# Refining a nanobody against a glutaredoxin-C6-like protein

The target was a glutaredoxin-C6-like protein from malvid plants, possibly just one domain of it, and the binder was a 118-residue nanobody. All structures, and all verdicts on whether a mutation strengthened, weakened or preserved binding, were computed rather than measured.

Target sequence: MALSKAKQIVSSAPVVVFSKSYCGFCNRVKQLFTQLGAAYKAIELDEERDGYEIQSALAEWTGRRTVPNVFISSKHIGGSDS

Starting nanobody: QVQLVESGGGLVQAGGSLRLSCAASGSVPGFWIMGWYRQAPGKQRDFLAVIADNGATAYADSVKGRFTISRDNAKNTAYLQMNSLKVEDTAVYYCAAIGSGPDLRLYWGQGTQVTVSS

The two are predicted to dock like this:
Amino acid sequence: MALSKAKQIVSSAPVVVFSKSYCGFCNRVKQLFTQLGAAYKAIELDEERDGYEIQSALAEWTGRRTVPNVFISSKHIGGSDS
Amino acid sequence: QVQLVESGGGLVQAGGSLRLSCAASGSVPGFWIMGWYRQAPGKQRDFLAVIADNGATAYADSVKGRFTISRDNAKNTAYLQMNSLKVEDTAVYYCAAIGSGPDLRLYWGQGTQVTVSS
């Protein structure tokens, strides 16, 4: 189920970034977390088989459909432009 | 120019506590994410904790339960409460922050020494 998968993913790392591989803001945010050395996990929604369903579940759950969509300790903190 | 300035480091006996502070010099629009890191001699810089502007936190497993990160958004200041300190916590501790502005600017402090004696 897409929502339960999204929740498992956000709990799997201290920082989780839902991303698309072609998104410039997503790439900048990932670069910053890499520079910080924080343990983060990036999920490329455009490369996931169920990426659309995951994105739709995130929108329903958090109110944010766009990427990057960032969680810290399973808490939604939005994207860099929030 | 904006600089992050750490304070509160020093010498402490094992089992003791220290509270580090990280404040911005200069004027910034605010910080989206602030964090604490450390580097012991001859080792790479280790992640310790981050805190978002909404209070969400994440910790490295090595410090969970002993270290607590907090922040004061009005002062653009982050804190690290370090309890039950061990000799292996000896390191230079660094503050970092990502600005809230559209440039997503990354700032690093110059570090403060923490030395834990047995």

Residues are numbered sequentially along each chain, not by an antibody scheme.

The starting nanobody engaged the target with its three binding loops (CDRs) and part of its framework. In CDR1, Trp32 lay against target Val70, Ile77, Gly79 and Ser80, and Ile33 met target Phe33. CDR2 sat by target Pro14 and the stretch from Ile72 to Ile77, with hydrogen bonds to target Ser73 and His76. CDR3 covered the target's helical residues Arg28, Leu32, Gln35 and Leu36. From the framework, Tyr37 and Trp108 also reached target Leu36, while Phe47 touched target Ala38. Each trial mutated the best design so far, called the incumbent.

Trial 1. The modeled complex suggested that Trp32Val, in CDR1, loosened binding relative to the starting design. Tryptophan had spanned target Val70, Ile77, Gly79 and Ser80, whereas with valine the nanobody could not be placed reliably. A small branched side chain probably could not cover the surface that the broad indole ring had, and Trp32 stayed.

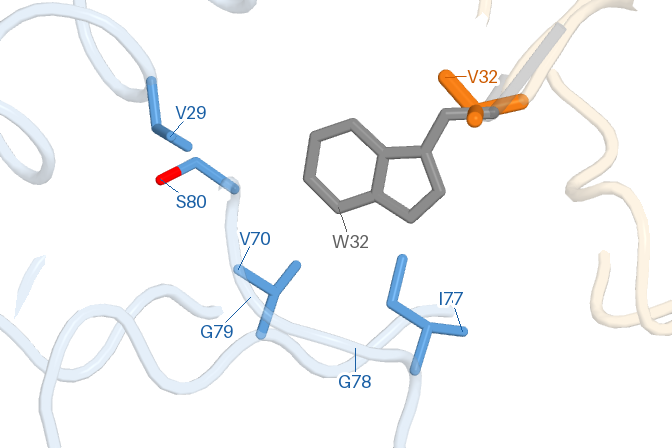
Trp32Val, with the old side chain in gray, the new one in orange, and target residues including Val70, Ile77 and Ser80 in blue. Dashes in these pictures mark polar contacts in a single prediction; only those that persist from model to model count as bonds in the text.

Trial 2. With Trp32Ile, the nanobody was predicted to bind less tightly than the incumbent. Once again, tryptophan's packing around target Ile77 and Gly79 gave way to an uncertain binding arrangement. Since valine and isoleucine are both hydrophobic, the site seemed to need the size or flatness of the ring as well. The mutation was dropped.

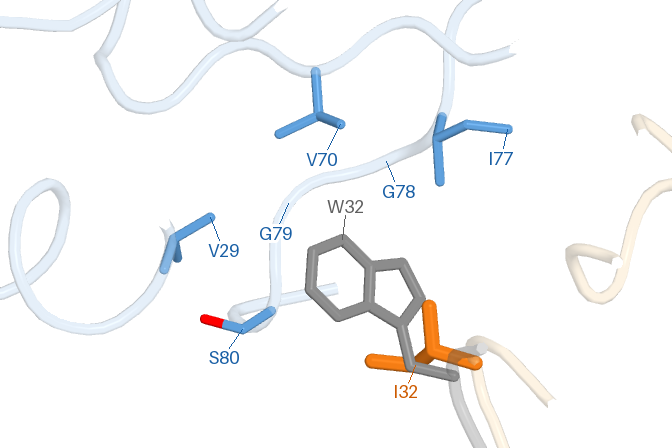
Trp32Ile beside target Val29, Val70 and Ile77 through Ser80.

Trial 3. The CDR1 variant Pro29Asp, set against the incumbent, was a roughly equivalent binder in the model. Neither proline nor aspartate kept in contact with the target, which may be why trading a rigid ring for a negative charge mattered so little. The incumbent stood.

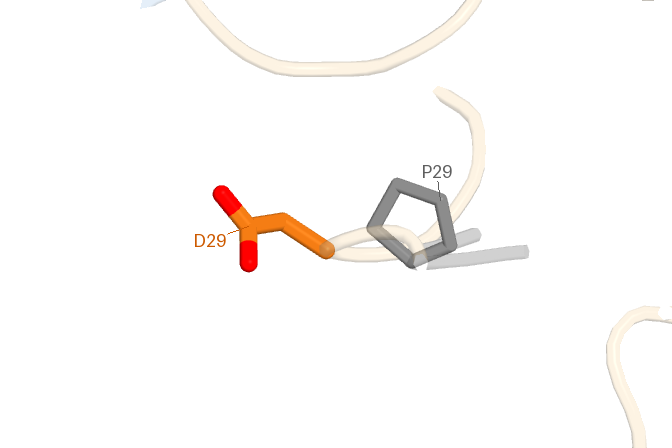
Pro29Asp, with no target residue near enough to draw.

Trial 4. Introduced into CDR2 of the incumbent, Thr57Val produced essentially no change in predicted binding. Both residues hydrogen-bonded to target Ser73 through their backbone, so replacing threonine's hydroxyl with a methyl group left that link intact. Threonine was retained.

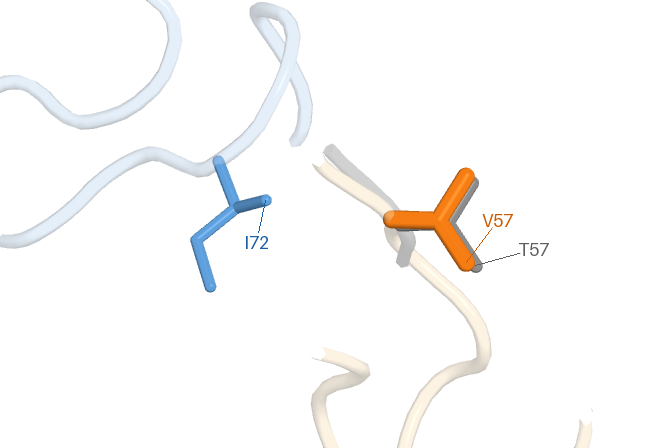
Thr57Val near target Ile72.

Trial 5. CDR2 was changed by Ala52Gly, with no net effect on computed binding. Alanine's methyl group had rested on target Ile77, while glycine only grazed target Ile72 and Ile77. New contacts from binder Asn54 to target Ile77 and from binder Trp32 to target Val29 may have made up the difference. The mutation was not kept.

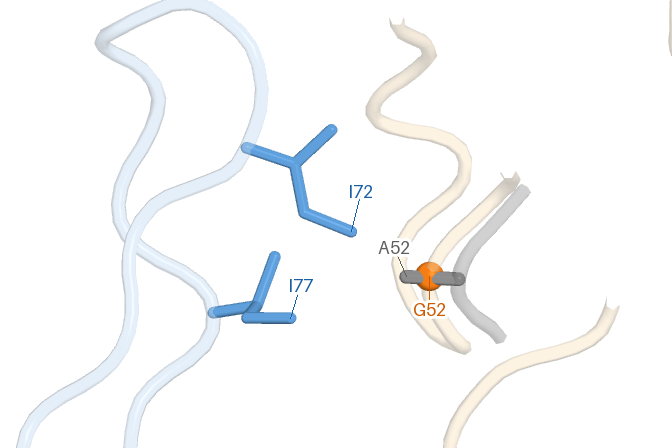
Ala52Gly beside target Ile72 and Ile77.

Trial 6. Modeling suggested that Ala58Val, in CDR2, tightened binding relative to the incumbent. Both residues touched target Pro14, but valine offered its ring more nonpolar surface. Elsewhere, the backbone of binder Gly101 gained hydrogen bonds to target Ser80, while binder Leu106 and Trp108 lost contact with target Leu36. The benefit could have come from fuller local packing or from this wider adjustment. The variant became the incumbent.

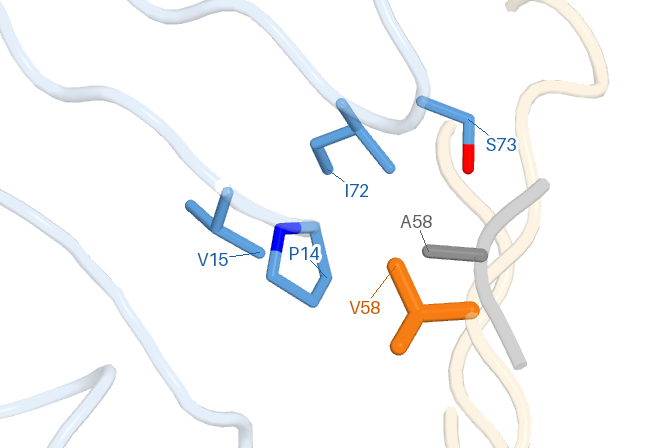
Ala58Val among target Pro14, Val15, Ile72 and Ser73.

Trial 7. With Ala56Asn in CDR2, the modeled nanobody appeared to bind less tightly. Asparagine preserved alanine's contacts with target Ile72 and Lys75 and added a hydrogen bond to the Ile72 backbone. However, binder Gly101 lost its hydrogen bonds to target Ser80. Accommodating the larger side chain may have shifted the nanobody, at a cost that outweighed the new bond. Ala56 stayed.

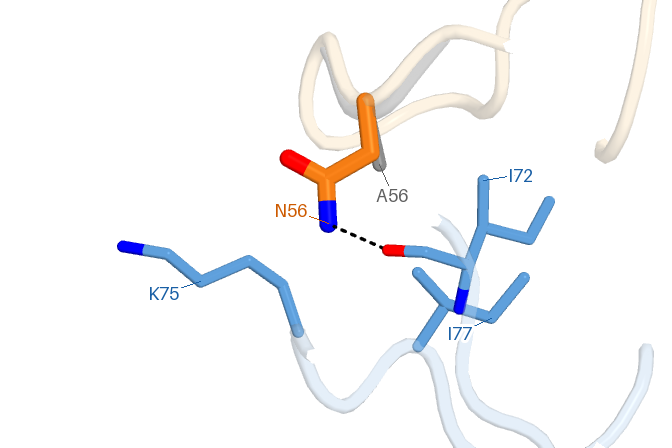
Ala56Asn beside target Ile72, Lys75 and Ile77.

Trial 8. The Thr57Ala variant was predicted to be about as strong a binder as the incumbent. Shortening this CDR2 side chain preserved the backbone hydrogen bond to target Ser73, again suggesting that the main chain did the work here. The incumbent was unchanged.

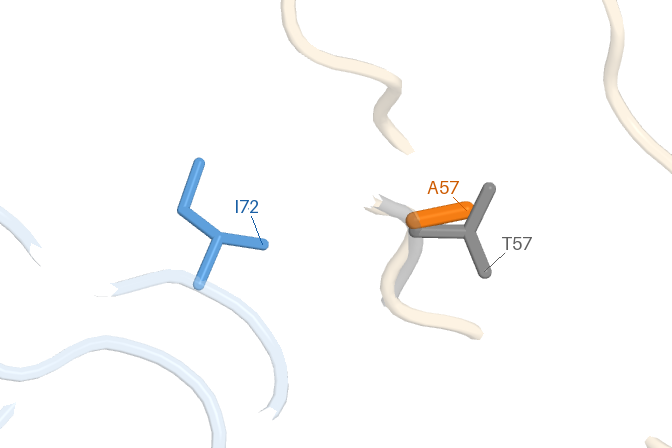
Thr57Ala near target Ile72.

Trial 9. Introduced into CDR3, Leu106Phe produced no net change in modeled binding. Leucine had touched target Gln35, and the larger aromatic ring reached target Leu32 and Leu36 as well. Binder Ile33 also picked up target Leu36, but binder Leu104 stopped packing against target Arg28. Gains and losses along the helix may have balanced, and the mutation was set aside.

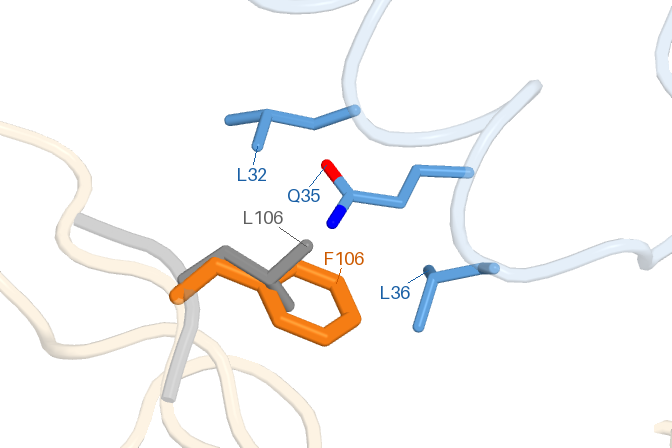
Leu106Phe against target Leu32, Gln35 and Leu36.

Trial 10. CDR1 was changed by Phe31Trp, and what followed was an enhancement of predicted binding. Neither aromatic residue made lasting contact with the target. In CDR3, binder Leu104 gained contact with target Val29 and lost it with target Ser80. An indirect effect on loop shape was possible, but the contacts did not explain the gain. Trp31 joined Val58 in the new incumbent.

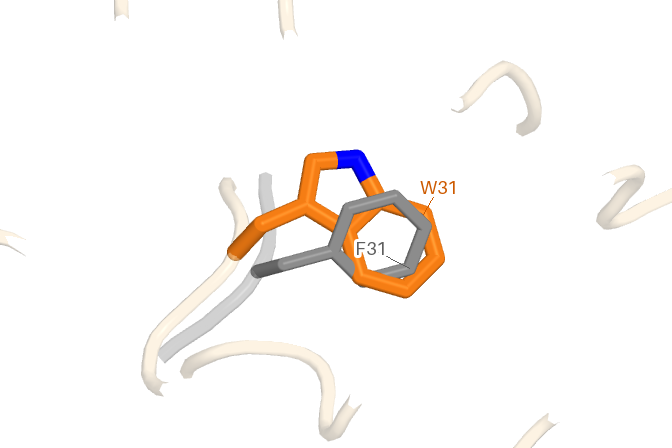
Phe31Trp, with no target residue close enough to show.

Trial 11. The modeled complex suggested that Pro29Asp, now in the incumbent carrying Val58 and Trp31, left binding about the same. As before, neither the old nor the new residue engaged the target steadily, even with the nearby change in CDR1. The mutation was not adopted in this trial.

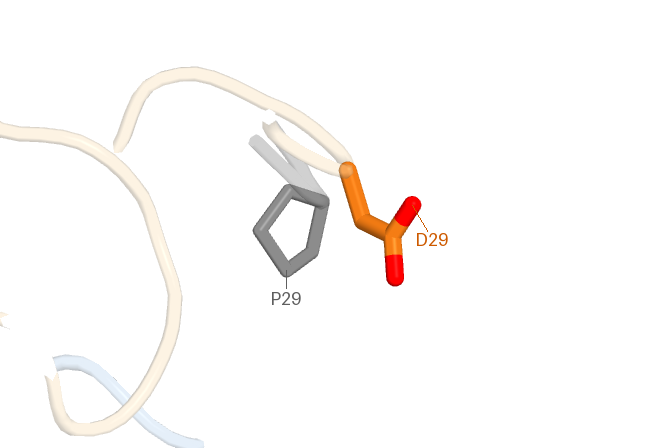
Pro29Asp, with no target residue within drawing distance.

Trial 12. With Ala52Leu and Ala56Glu in CDR2 and Leu104Phe in CDR3, the nanobody was predicted to bind far less tightly. In the incumbent, Ala52 had touched target Ile77, Ala56 had met target Ile72 and Lys75, and Leu104 had nestled among target Phe25, Arg28, Val29 and Leu32. The variant had no dependable placement on the target. Every mutation added bulk at a contact site, making crowding plausible, but none could be blamed individually. All were discarded.

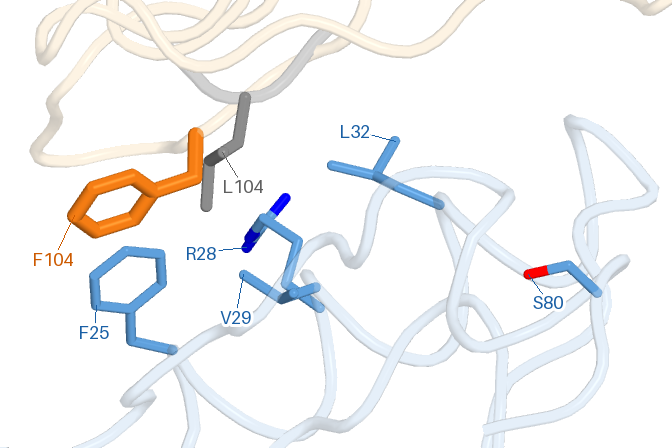
Leu104Phe among target Phe25, Arg28, Val29, Leu32 and Ser80.

Trial 13. Set against the incumbent, the Thr57Ile variant was computed to be a comparable binder. Isoleucine kept the backbone hydrogen bond to target Ser73, as valine and alanine had, so this position seemed indifferent to the side chains tried. Threonine remained.

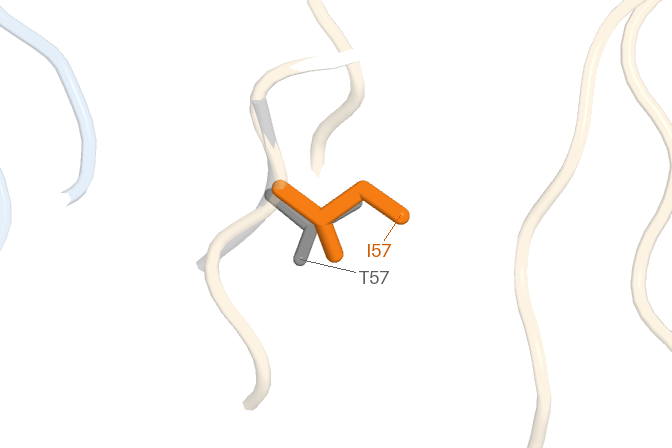
Thr57Ile, with no target residue near enough to appear.

Trial 14. Introduced into CDR2, Val58Ile produced no appreciable change in predicted binding. Isoleucine held the contact with target Pro14 and extended to target Ile72, but binder Phe47 lost its packing against target Gly37 and Ala38. The extra carbon seemed to exchange one contact area for another, and Val58 stayed.

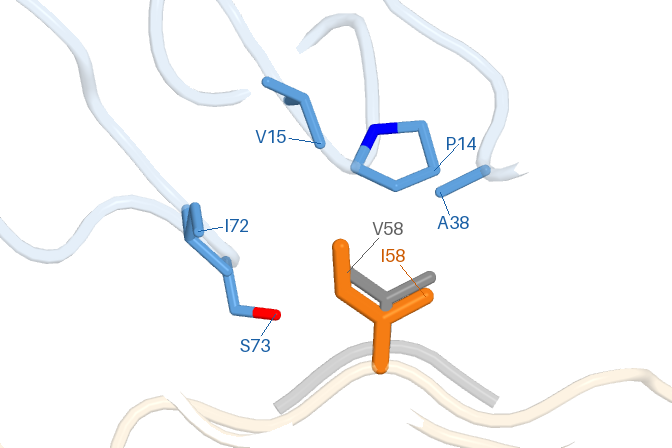
Val58Ile among target Pro14, Val15, Ala38, Ile72 and Ser73.

Trial 15. The nanobody was changed by Gly55Tyr and Ala56Leu in CDR2 and Gly101Gln in CDR3, and computed binding was severely impaired. Position 55 had no stable target contact before or after, and Leu56 met target Ile72 and Lys75 as alanine had. Gln101 lay against target Phe25, Ser80 and Asp81 and hydrogen-bonded to the Asp81 backbone, but glycine's backbone bonds to target Ser80 were gone. That loss echoed trial 7, although the combined mutations left the cause unresolved. The incumbent stood.

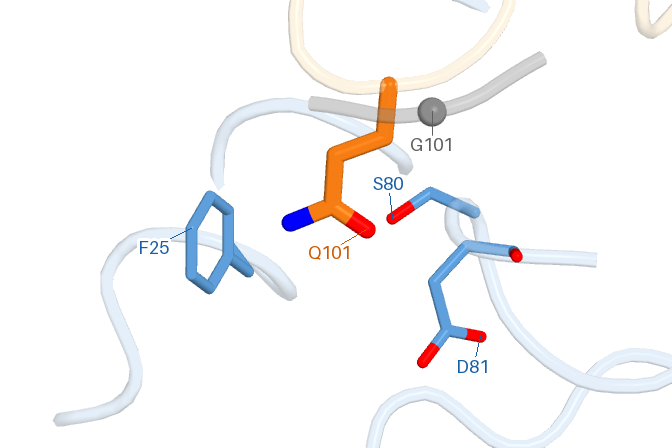
Gly101Gln beside target Phe25, Ser80 and Asp81.

Trial 16. The model suggested that Leu104Met, in CDR3, left binding much as it was. Methionine reproduced leucine's contacts with target Phe25, Arg28, Val29 and Leu32, kept the backbone hydrogen bond to Arg28, and also reached target Ser80. A flexible nonpolar side chain of similar size apparently served equally well. Leucine was retained.

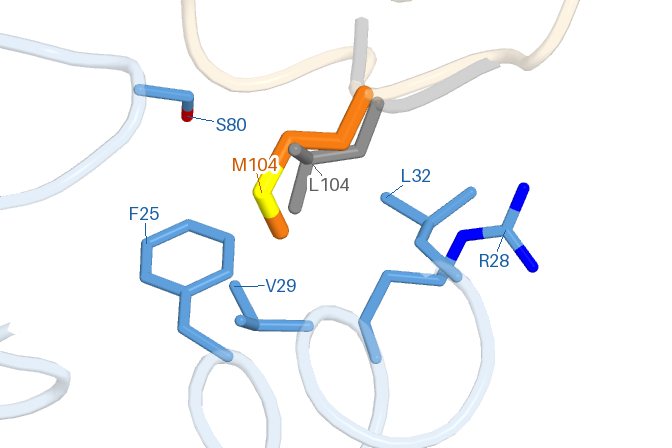
Leu104Met among target Phe25, Arg28, Val29, Leu32 and Ser80.

Trial 17. With Pro29Asp in CDR1, Thr57Ala in CDR2 and Gly99Arg in CDR3, the nanobody was predicted to bind more tightly. Position 29 still lacked a lasting target contact, and Ala57 kept the backbone bond to target Ser73. Gly99 had brushed target Ser80, whereas arginine found no consistent partner on the target. These contacts did not account for the gain. Pro29Asp and Thr57Ala had each been neutral alone, but Gly99Arg was never tried singly, so its effect could not be separated from that of the combination. All three entered the incumbent.

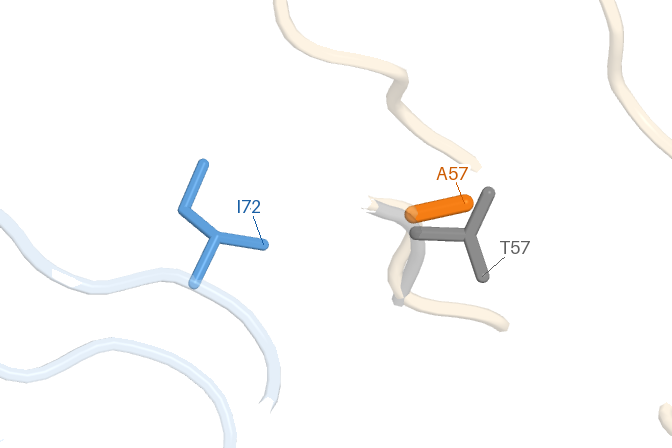
Thr57Ala beside target Ile72.

Trial 18. The variant combining the CDR2 reversion Ala57Thr with Gly101Leu and Pro102Ile in CDR3 was predicted to be a much weaker binder than the incumbent. Position 57 kept its bond to target Ser73. Leu101 lost glycine's hydrogen bonds to target Ser80 and only skimmed target Val29, Arg64 and Gly78, while Ile102 lost proline's faint contacts with target Phe25, Arg28 and Ser80. Binder Trp32 also stopped packing against target Gly79 and Ser80, as did binder Ile33 against target Leu36. Glycine and proline often shape turns, so replacing both may have distorted CDR3, though neither mutation was isolated. The variant was rejected.

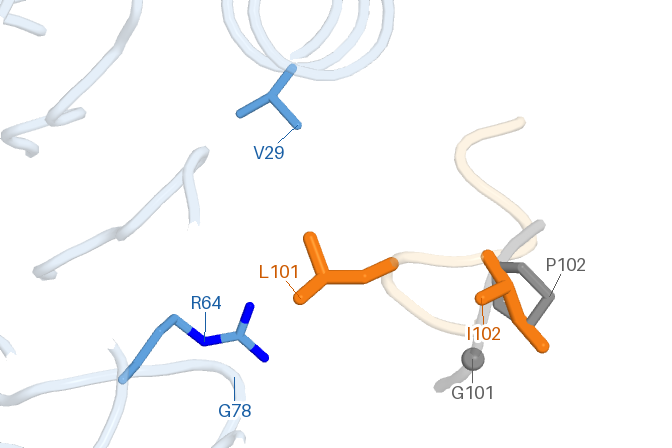
Gly101Leu and Pro102Ile near target Val29, Arg64 and Gly78, with the old binder laid onto the new pose.

The best design overall came from trial 17 and carried Pro29Asp, Phe31Trp, Thr57Ala, Ala58Val and Gly99Arg. It was predicted to bind far better than the starting nanobody, and its interface was modeled with confidence.

Final nanobody: QVQLVESGGGLVQAGGSLRLSCAASGSVDGWWIMGWYRQAPGKQRDFLAVIADNGAAVYADSVKGRFTISRDNAKNTAYLQMNSLKVEDTAVYYCAAIRSGPDLRLYWGQGTQVTVSS

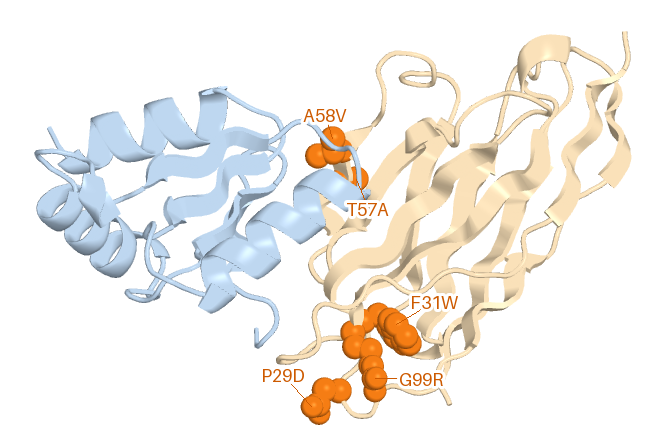
The whole final complex, with the target in pale blue, the binder in pale orange and the side chains that differ from the start as orange spheres.

Against this target, the predictions favored a largely nonpolar interface secured by hydrogen bonds involving the backbone. Binder position 32 needed tryptophan's broad ring over target Ile77, Gly79 and Ser80. The target's helical face, from Phe25 to Leu36, was covered by binder Ile33, Tyr37, Ile98, Leu104 and Leu106, with methionine tolerated at 104 and phenylalanine at 106. In CDR2, the favored designs had small residues at 52 and 56, Asn54 bonded to the backbone of target His76, and valine or isoleucine at 58 against target Pro14. Position 57 accepted every side chain tried. The best designs also kept Gly101 bonded to target Ser80, and they benefited, for unclear reasons, from Trp31 and from Asp29, Ala57 and Arg99 as a set.

The predictions argued against smaller aliphatic residues at binder position 32 and against asparagine at 56. Less certainly, because the mutations came in groups, they disfavored added bulk at 52, 56 and 104 and replacement of Gly101 and Pro102. Extra contacts alone did not ensure a predicted gain, and every variant that gave up the hydrogen bonds from binder Gly101 to target Ser80 fared worse.